Sequence variants of a nanobody designed against TtrR

The target was the response regulatory domain of the tetrathionate response regulatory protein TtrR from Salmonella typhimurium.

Target sequence: TIHLLDDDTAVTNACAFLLESLGYDVKCWTQGADFLAQASLYQAGVVLLDMRMPVLDGQGVHDALRQCGSTLAVVFLTGHGDVPMAVEQMKRGAVDFLQKPVSVKPLQAALERAL

Starting nanobody, numbered sequentially along the chain: QVQLQESGGGLVQPGSSLRLSCAASGFTFSDYYMHWVRQAPGKGPEWVSIIDDNGRPLNYATSVKGRFSISRDNPSKTLYLQMNSLRPEDSAVYYCARDDSNYESGGYYRKINAYRGQGTQVTVSS

The two are predicted to dock like this:
């Protein structure tokens, strides 16, 4: 299962449609707190994690996953101008990052690395 | 049983407009959110827009915002996509799709590909 965290419905629809077309089951979350409280954090899986979200942003979610020892692989979704923040998250254990809008080949490559 | 039939595509010049139609049958059209998606040759599938069951547009892909307008007519069970200021990069097969997302436990499983039509070709060339 692929988890997709982004509060922007245009981004989640676009990315989820692409993932569905590639044969993945995708669970979408619009709030990091709901994800951290309710998702299966200790099973093998991937989180596609938006860098910028209100209340609890991508860095906050990633930090929480690291603190509780989650086995989920983290791939960040970055907007225009967010590359330095994405590089910092790579230093903190993220597997990869993808620039929005997400396209099929970079997405497939990131998922192959994360699985 | 669920059937979606797209129409209205064609060959047009850049800057032109087209209106796509999607005729729905085999389900209660007014109970479902609907999407437009597209796929260009050699590219991955691309989501375009979503509209709610009451006809309120909810969102558009960044690449089409301000140029495309989604609408629906529930009595005639028809979904529309008005495409203005068409560009060569808009060339694709366009599909309408029924939203079959399943909502639970703080999240949702998005399902857009379960039911879609055979598509209508839009070609924008100089």
């Amino acid at each position: 299962t692929i988890h997709l965290l982004d509060d922007d419905t245009a981004v989640t629809n676009a990315c989820a449609f692409l993932l569905e077309s590639l044969g993945y089951d995708v669970k979408c979350w619009t709030q990091g707190a709901d994800f951290l409280a309710q998702a299966s954090l200790y099973q093998a899986g991937v989180v596609l994690l938006d860098m910028r979200m209100p209340v609890l942003d991508g860095q906050g979610v990633h930090d929480a996953l690291r603190q509780c020892g989650s086995t989920l692989a983290v791939v960040f979704l970055t907007g225009h101008g967010d590359v330095p923040m994405a590089v910092e998250q790579m230093k903190r254990g993220a597997v990869d990052f993808l620039q929005k809008p997400v396209s099929v080949k970079p997405l497939q490559a990131a998922l192959e690395r994360a699985l | 049983q669920v059937q979606l039939q797209e129409s209205g595509g064609g060959l047009v010049q850049p800057g032109s407009s087209l209106r796509l139609s999607c005729a729905a049958s085999g389900f209660t059209f007014s109970d479902y959110y609907m999407h437009w998606v597209r796929q260009a040759p050699g590219k991955g599938p691309e989501w375009v827009s979503i509209i709610d069951d009451n006809g309120r547009p909810l969102n558009y892909a960044t690449s089409v915002k301000g140029r495309f307008s989604i609408s629906r007519d529930n009595p005639s069970k028809t979904l529309y996509l008005q495409m203005n200021s068409l560009r060569p990069e808009d060339s694709a097969v366009y599909y309408c799709a029924r939203d079959d997302s399943n909502y639970e436990s703080g999240g949702y499983y998005r399902k857009i590909n379960a039911y879609r039509g055979q598509g209508t070709q839009v070609t924008v060339s100089s």

All structures and binding outcomes described here were computed, and none was measured.

The first variant, I50T/S105I/G107Y, was predicted to bind much more weakly than the starting design, which remained the template for further changes. The binder's Ile50 in CDR2 had grazed target Asn13, while Ser105 and Gly107 in CDR3 had lightly touched the target around Lys27 and Trp29. The variant could not be placed reliably on the target. The larger CDR3 side chains may have lacked room, but the three effects could not be separated.

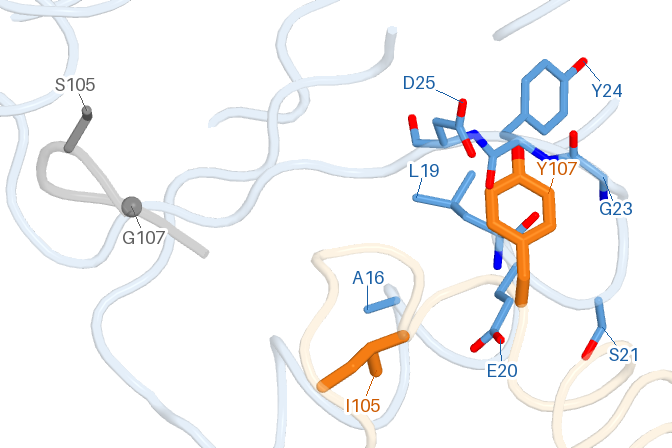
G107Y and S105I overlaid on the template's pose near target Glu20, Tyr24 and Asp25, with old side chains gray, new ones orange and target residues blue. These views use one predicted model apiece and draw its polar contacts as dashes; the text counts only contacts that most of the models share.

G107M alone reduced predicted binding and was dropped. Gly107 had skimmed the target strand formed by Lys27, Cys28 and Trp29, and methionine gave no dependable model of the complex. Glycine, with no side chain and unusual backbone freedom, probably let the loop lie close to this strand.

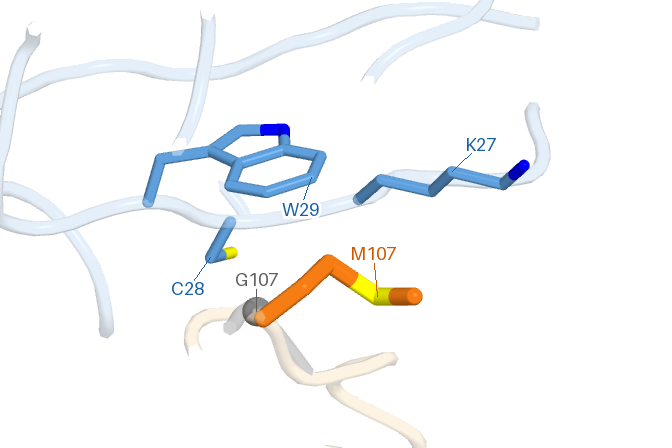
G107M with target Lys27, Cys28 and Trp29.

With I50N, predicted binding was improved, and this variant became the template. Both isoleucine and asparagine made only marginal contact with target Asn13, so the contacts did not explain the gain. A polar amide may have suited this CDR2 site better than a hydrocarbon side chain.

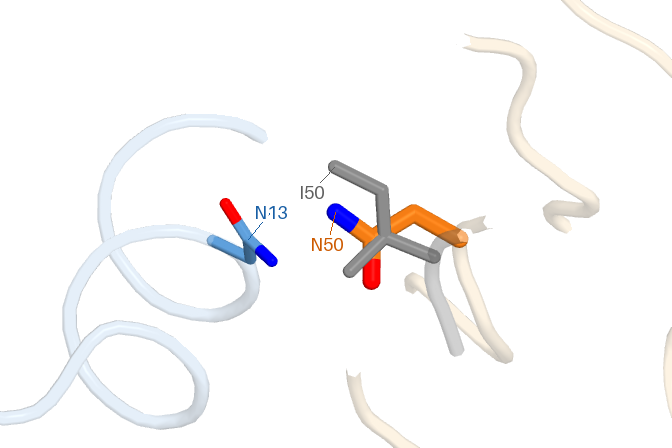
I50N with target Asn13.

S105G/R110N was predicted to impair binding severely and was not kept. In the template, Arg110 of CDR3 hydrogen-bonded to target Asn13, rested against Ala16 and Cys28, and paired its backbone with that of Val26, whereas the binder's Ser105 made only glancing contacts. No reliable bound structure emerged. Asparagine may have been too short to cover the surface that arginine reached, although that change was not isolated.

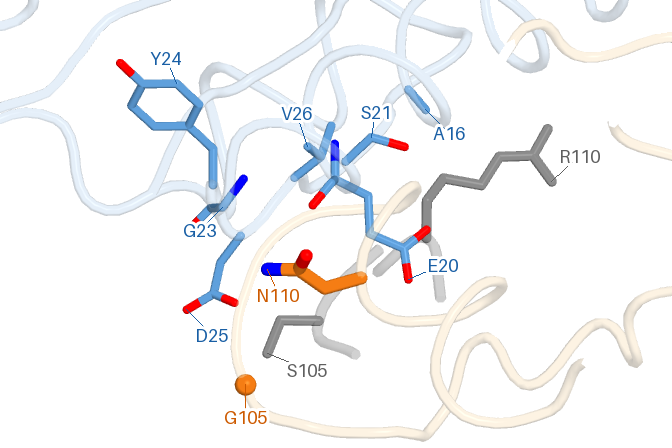
R110N and S105G overlaid on the template's pose near target Ala16, Glu20 and Val26.

The predicted effect of G106Y/Y108F/N113M, all in CDR3, was strongly negative, and the template was retained. Each original residue had made a backbone hydrogen bond: Gly106 to target Gln38, Tyr108 to target Cys28, and Asn113 to target Glu20. Asn113 had also lain against target Phe17 and Glu20. The variant's placement was uncertain, and no single change could be blamed.

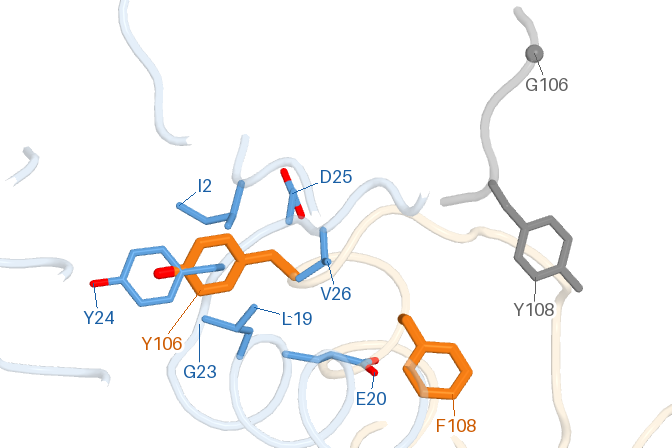
G106Y and Y108F overlaid on the template's pose near target Glu20, Tyr24 and Val26.

A114N left predicted binding essentially unchanged and was not adopted. Both residues at this CDR3 position only brushed target Glu20. Elsewhere, the binder's Glu104 exchanged a backbone hydrogen bond to target Lys27 for a salt bridge, and its Tyr108 gained a hydrogen bond to target Thr12, with no evident net benefit.

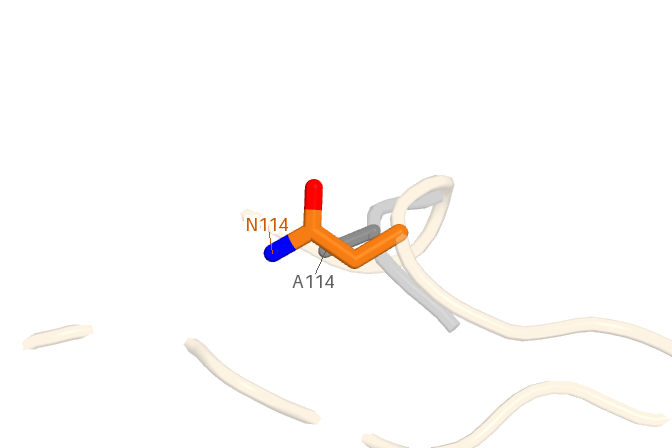
A114N, with no target residue close enough to be drawn.

A114R was predicted to bind about as tightly as the template, so alanine stayed. Despite its positive charge, arginine formed no salt bridge with target Glu20 and scarcely touched it, suggesting that position 114 lay at a tolerant edge of the interface.

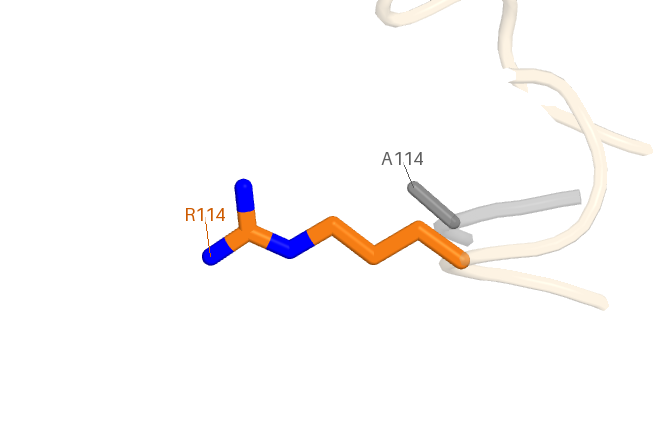
A114R, with no target residue within drawing range.

G107I/I112F greatly reduced predicted binding and was discarded. Ile112 in CDR3 had rested on the ring of target Phe17 while its backbone hydrogen-bonded to target Glu20. The variant yielded no trustworthy complex. Because enlarging Gly107 had already been unfavorable by itself, the loss could not be assigned to the new phenylalanine.

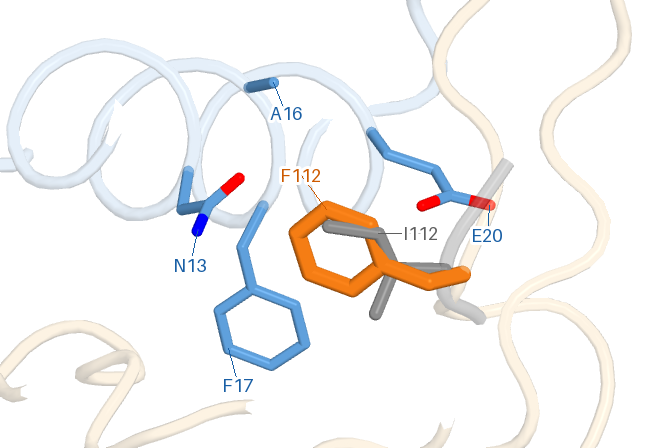
I112F with target Asn13, Ala16, Phe17 and Glu20.

On its own, S105I had a large negative predicted effect and was rejected. Ser105 had made only light contact with target Lys27, Trp29 and Gln38, yet isoleucine left the nanobody without a well-defined binding position. A bulky, branched side chain may have crowded the target or distorted the loop. Sparse contacts therefore did not mean that a position was free to vary.

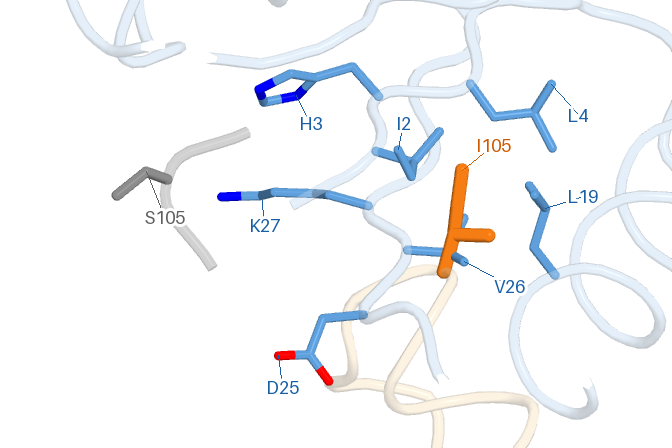
S105I overlaid on the template's pose near target Asp25, Val26 and Lys27.

For G107A/I112L/N113L, predicted binding was sharply reduced, and the template stood. The changes added a methyl group beside the target's Lys27 to Trp29 strand and replaced two residues that had engaged target Phe17 and Glu20. New contacts could not be assigned with confidence. The result fitted a preference for glycine at 107, but either leucine could also have contributed.

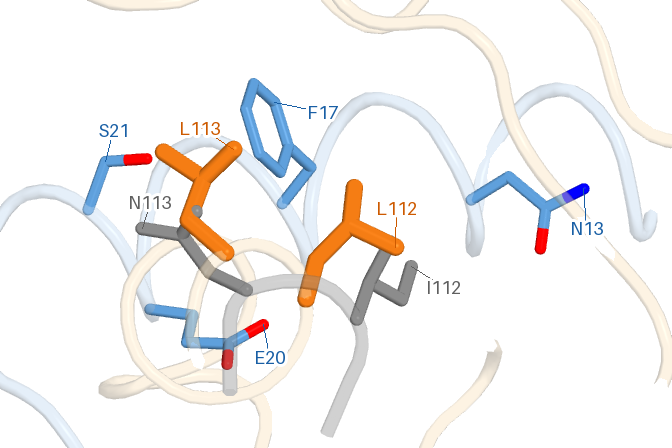
N113L and I112L overlaid on the template's pose near target Phe17, Glu20 and Ser21.

S105W/G107W was predicted to bind far more weakly and was set aside. Two small residues bordering target Lys27 and Trp29 had each received the largest side chain, and no convincing complex was obtained. This agreed with the single changes at both positions, which suggested little tolerance for bulk.

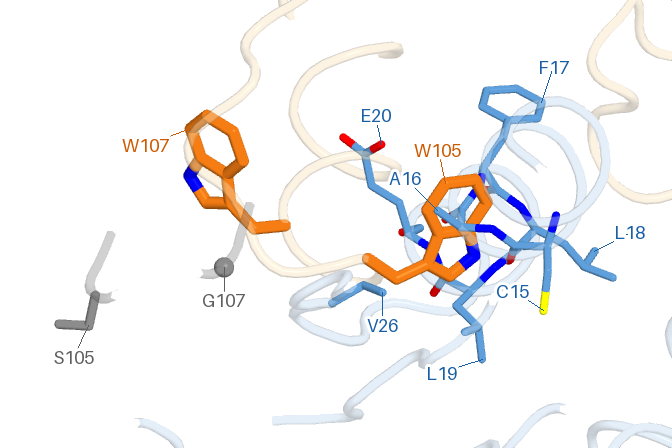
S105W and G107W overlaid on the template's pose near target Ala16, Phe17 and Glu20.

The predicted effect of Y109E was roughly neutral, and tyrosine was kept. Tyr109 in CDR3 had leaned against target Lys27, whereas glutamate sat near the like-charged target Asp25. The binder's Glu104 also lost its backbone hydrogen bond to target Lys27. These apparently unfavorable shifts did not explain the outcome, and the side chain at 109 may simply have mattered little.

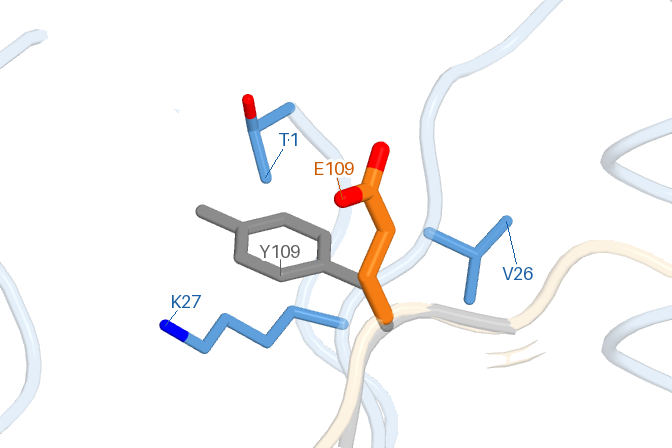
Y109E with target Thr1, Val26 and Lys27.

N59Q/K111A was predicted to impair binding greatly and was not carried forward. Asn59 in CDR2 had hydrogen-bonded to target Thr9 and contacted Ala10, while Lys111 in CDR3 had formed a salt bridge with target Asp25. The variant could not be positioned reliably. Alanine could not maintain that charge pair, and the longer glutamine may have misplaced its amide, but their shares of the loss were unresolved.

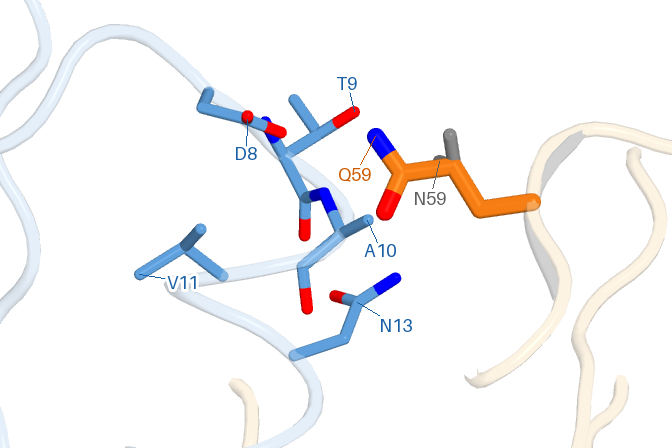
N59Q overlaid on the template's pose near target Thr9, Ala10 and Asn13.

With K111N alone, predicted binding was reduced, so lysine remained. The salt bridge to target Asp25 gave way to a backbone hydrogen bond to target Glu20. The binder's Arg110 and Asn113 lost their backbone bonds to target Val26 and Glu20, respectively, although its Tyr108 gained a hydrogen bond to target Thr12. The charge pair may thus have both attracted the target and held the neighboring loop in register.

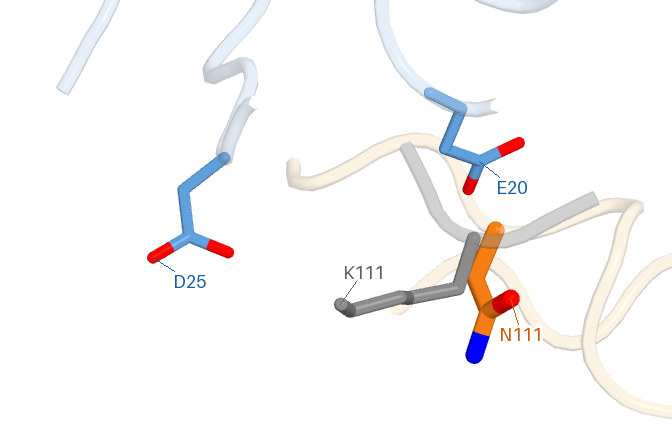
K111N with target Glu20 and Asp25.

G106R/Y109F/I112L had a strongly negative predicted effect, leaving the template as it was. The backbone of Gly106 had hydrogen-bonded to target Gln38, Tyr109 had lain against target Lys27, and Ile112 had engaged target Phe17 and Glu20. The variant's bound structure was too uncertain to interpret. As in G106Y/Y108F/N113M, a large side chain at 106 may have disturbed the loop, but neither variant tested that position alone.

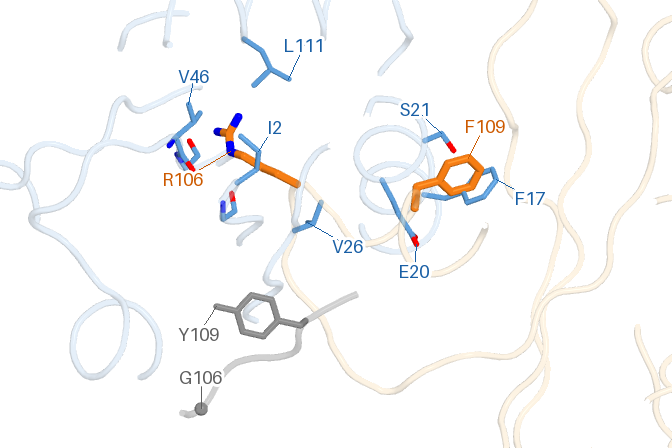
Y109F and G106R overlaid on the template's pose near target Phe17, Glu20 and Val26.

S105G/Y108W/I112L was predicted to bind more tightly and became the template. Gly105 still brushed target Lys27, Trp29 and Gln38, Trp108 kept the backbone pairing with target Cys28, and Leu112 preserved the contacts with target Phe17 and Glu20. These unchanged contacts revealed neither the reason for the gain nor the change responsible. S105G and I112L had both appeared in unfavorable variants, and this result suggested that the accompanying changes had driven those losses.

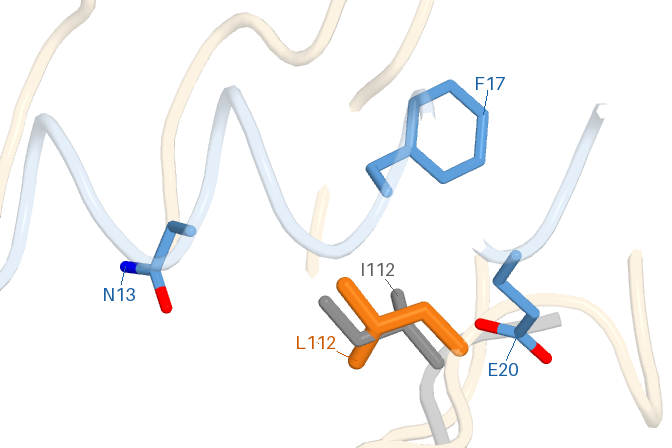
I112L with target Asn13, Phe17 and Glu20.

With N50S/L112A, predicted binding was greatly reduced, and the variant was dropped. The binder's Asn50 had only grazed target Asn13, whereas Leu112 had rested on target Phe17 and bonded through its backbone to target Glu20. No dependable complex was obtained. Alanine was probably too small to cover the Phe17 ring, although position 50 had mattered earlier and serine could have added to the loss.

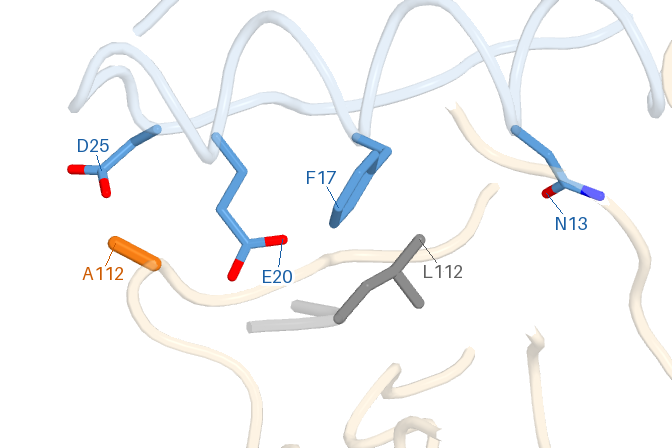
L112A overlaid on the template's pose near target Asn13, Phe17 and Glu20.

N102Y/R110F was predicted to improve binding and was adopted. Position 102 in CDR3 made no steady contact with the target before or after. Phe110 gave up arginine's hydrogen bond to target Asn13 and its contact with Cys28, but kept the backbone pairing with Val26 and spread its ring over Asn13, Ala16, Phe17 and Glu20 of the target helix. Elsewhere in the binder, Glu104 gained a salt bridge with target Lys27, Trp108 settled against target Thr12 and Cys28, and Asn113 lost contact with target Phe17. Broader packing on the helix was a plausible cause of the gain, but an indirect effect of Tyr102 could not be excluded.

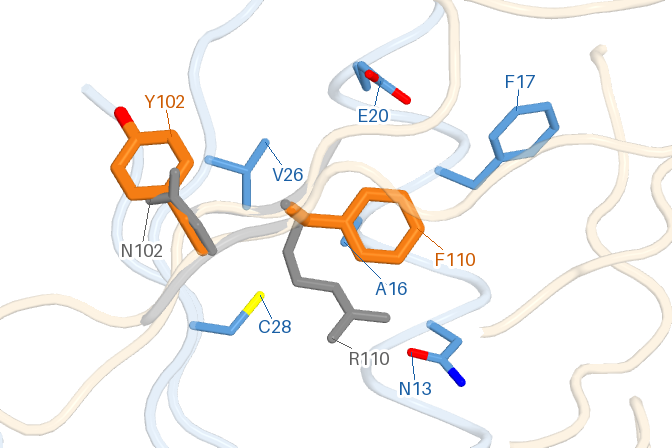
R110F and N102Y with target Asn13, Ala16, Phe17, Glu20, Val26 and Cys28.

This last variant was the best overall. It carried I50N/N102Y/S105G/Y108W/R110F/I112L, had a confidently modelled interface, and was predicted to bind far more tightly than the starting design.

Final nanobody: QVQLQESGGGLVQPGSSLRLSCAASGFTFSDYYMHWVRQAPGKGPEWVSNIDDNGRPLNYATSVKGRFSISRDNPSKTLYLQMNSLRPEDSAVYYCARDDSYYEGGGWYFKLNAYRGQGTQVTVSS

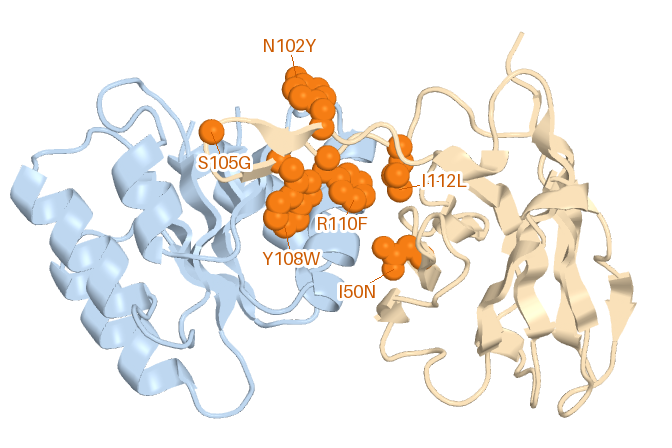
The whole final complex, with the target pale blue, the binder pale orange and the side chains that differ from the start as orange spheres.

Overall, the predictions favored a binder that covered the target helix around Phe17 with nonpolar side chains and paired its CDR3 backbone with the adjacent strand. Framework Val37, Pro45 and Trp47, which were never varied, shared the helix with an aromatic residue at 110 and a sizeable aliphatic one at 112, flanked by Asn59 and Asn113. The backbones of Trp108 and Phe110 bonded to target Cys28 and Val26. A positive charge at 111 was favored opposite target Asp25, Glu104 complemented target Lys27, and asparagine was preferred to isoleucine at 50. Positions 109 and 114 tolerated the single changes tried. The predictions argued against bulk at 105 and 107 and against losing the charge at 111. Less certainly, because these changes came only in combinations, they also disfavored large residues at 106, short ones at 110 or 112, and hydrophobic replacements for Asn113.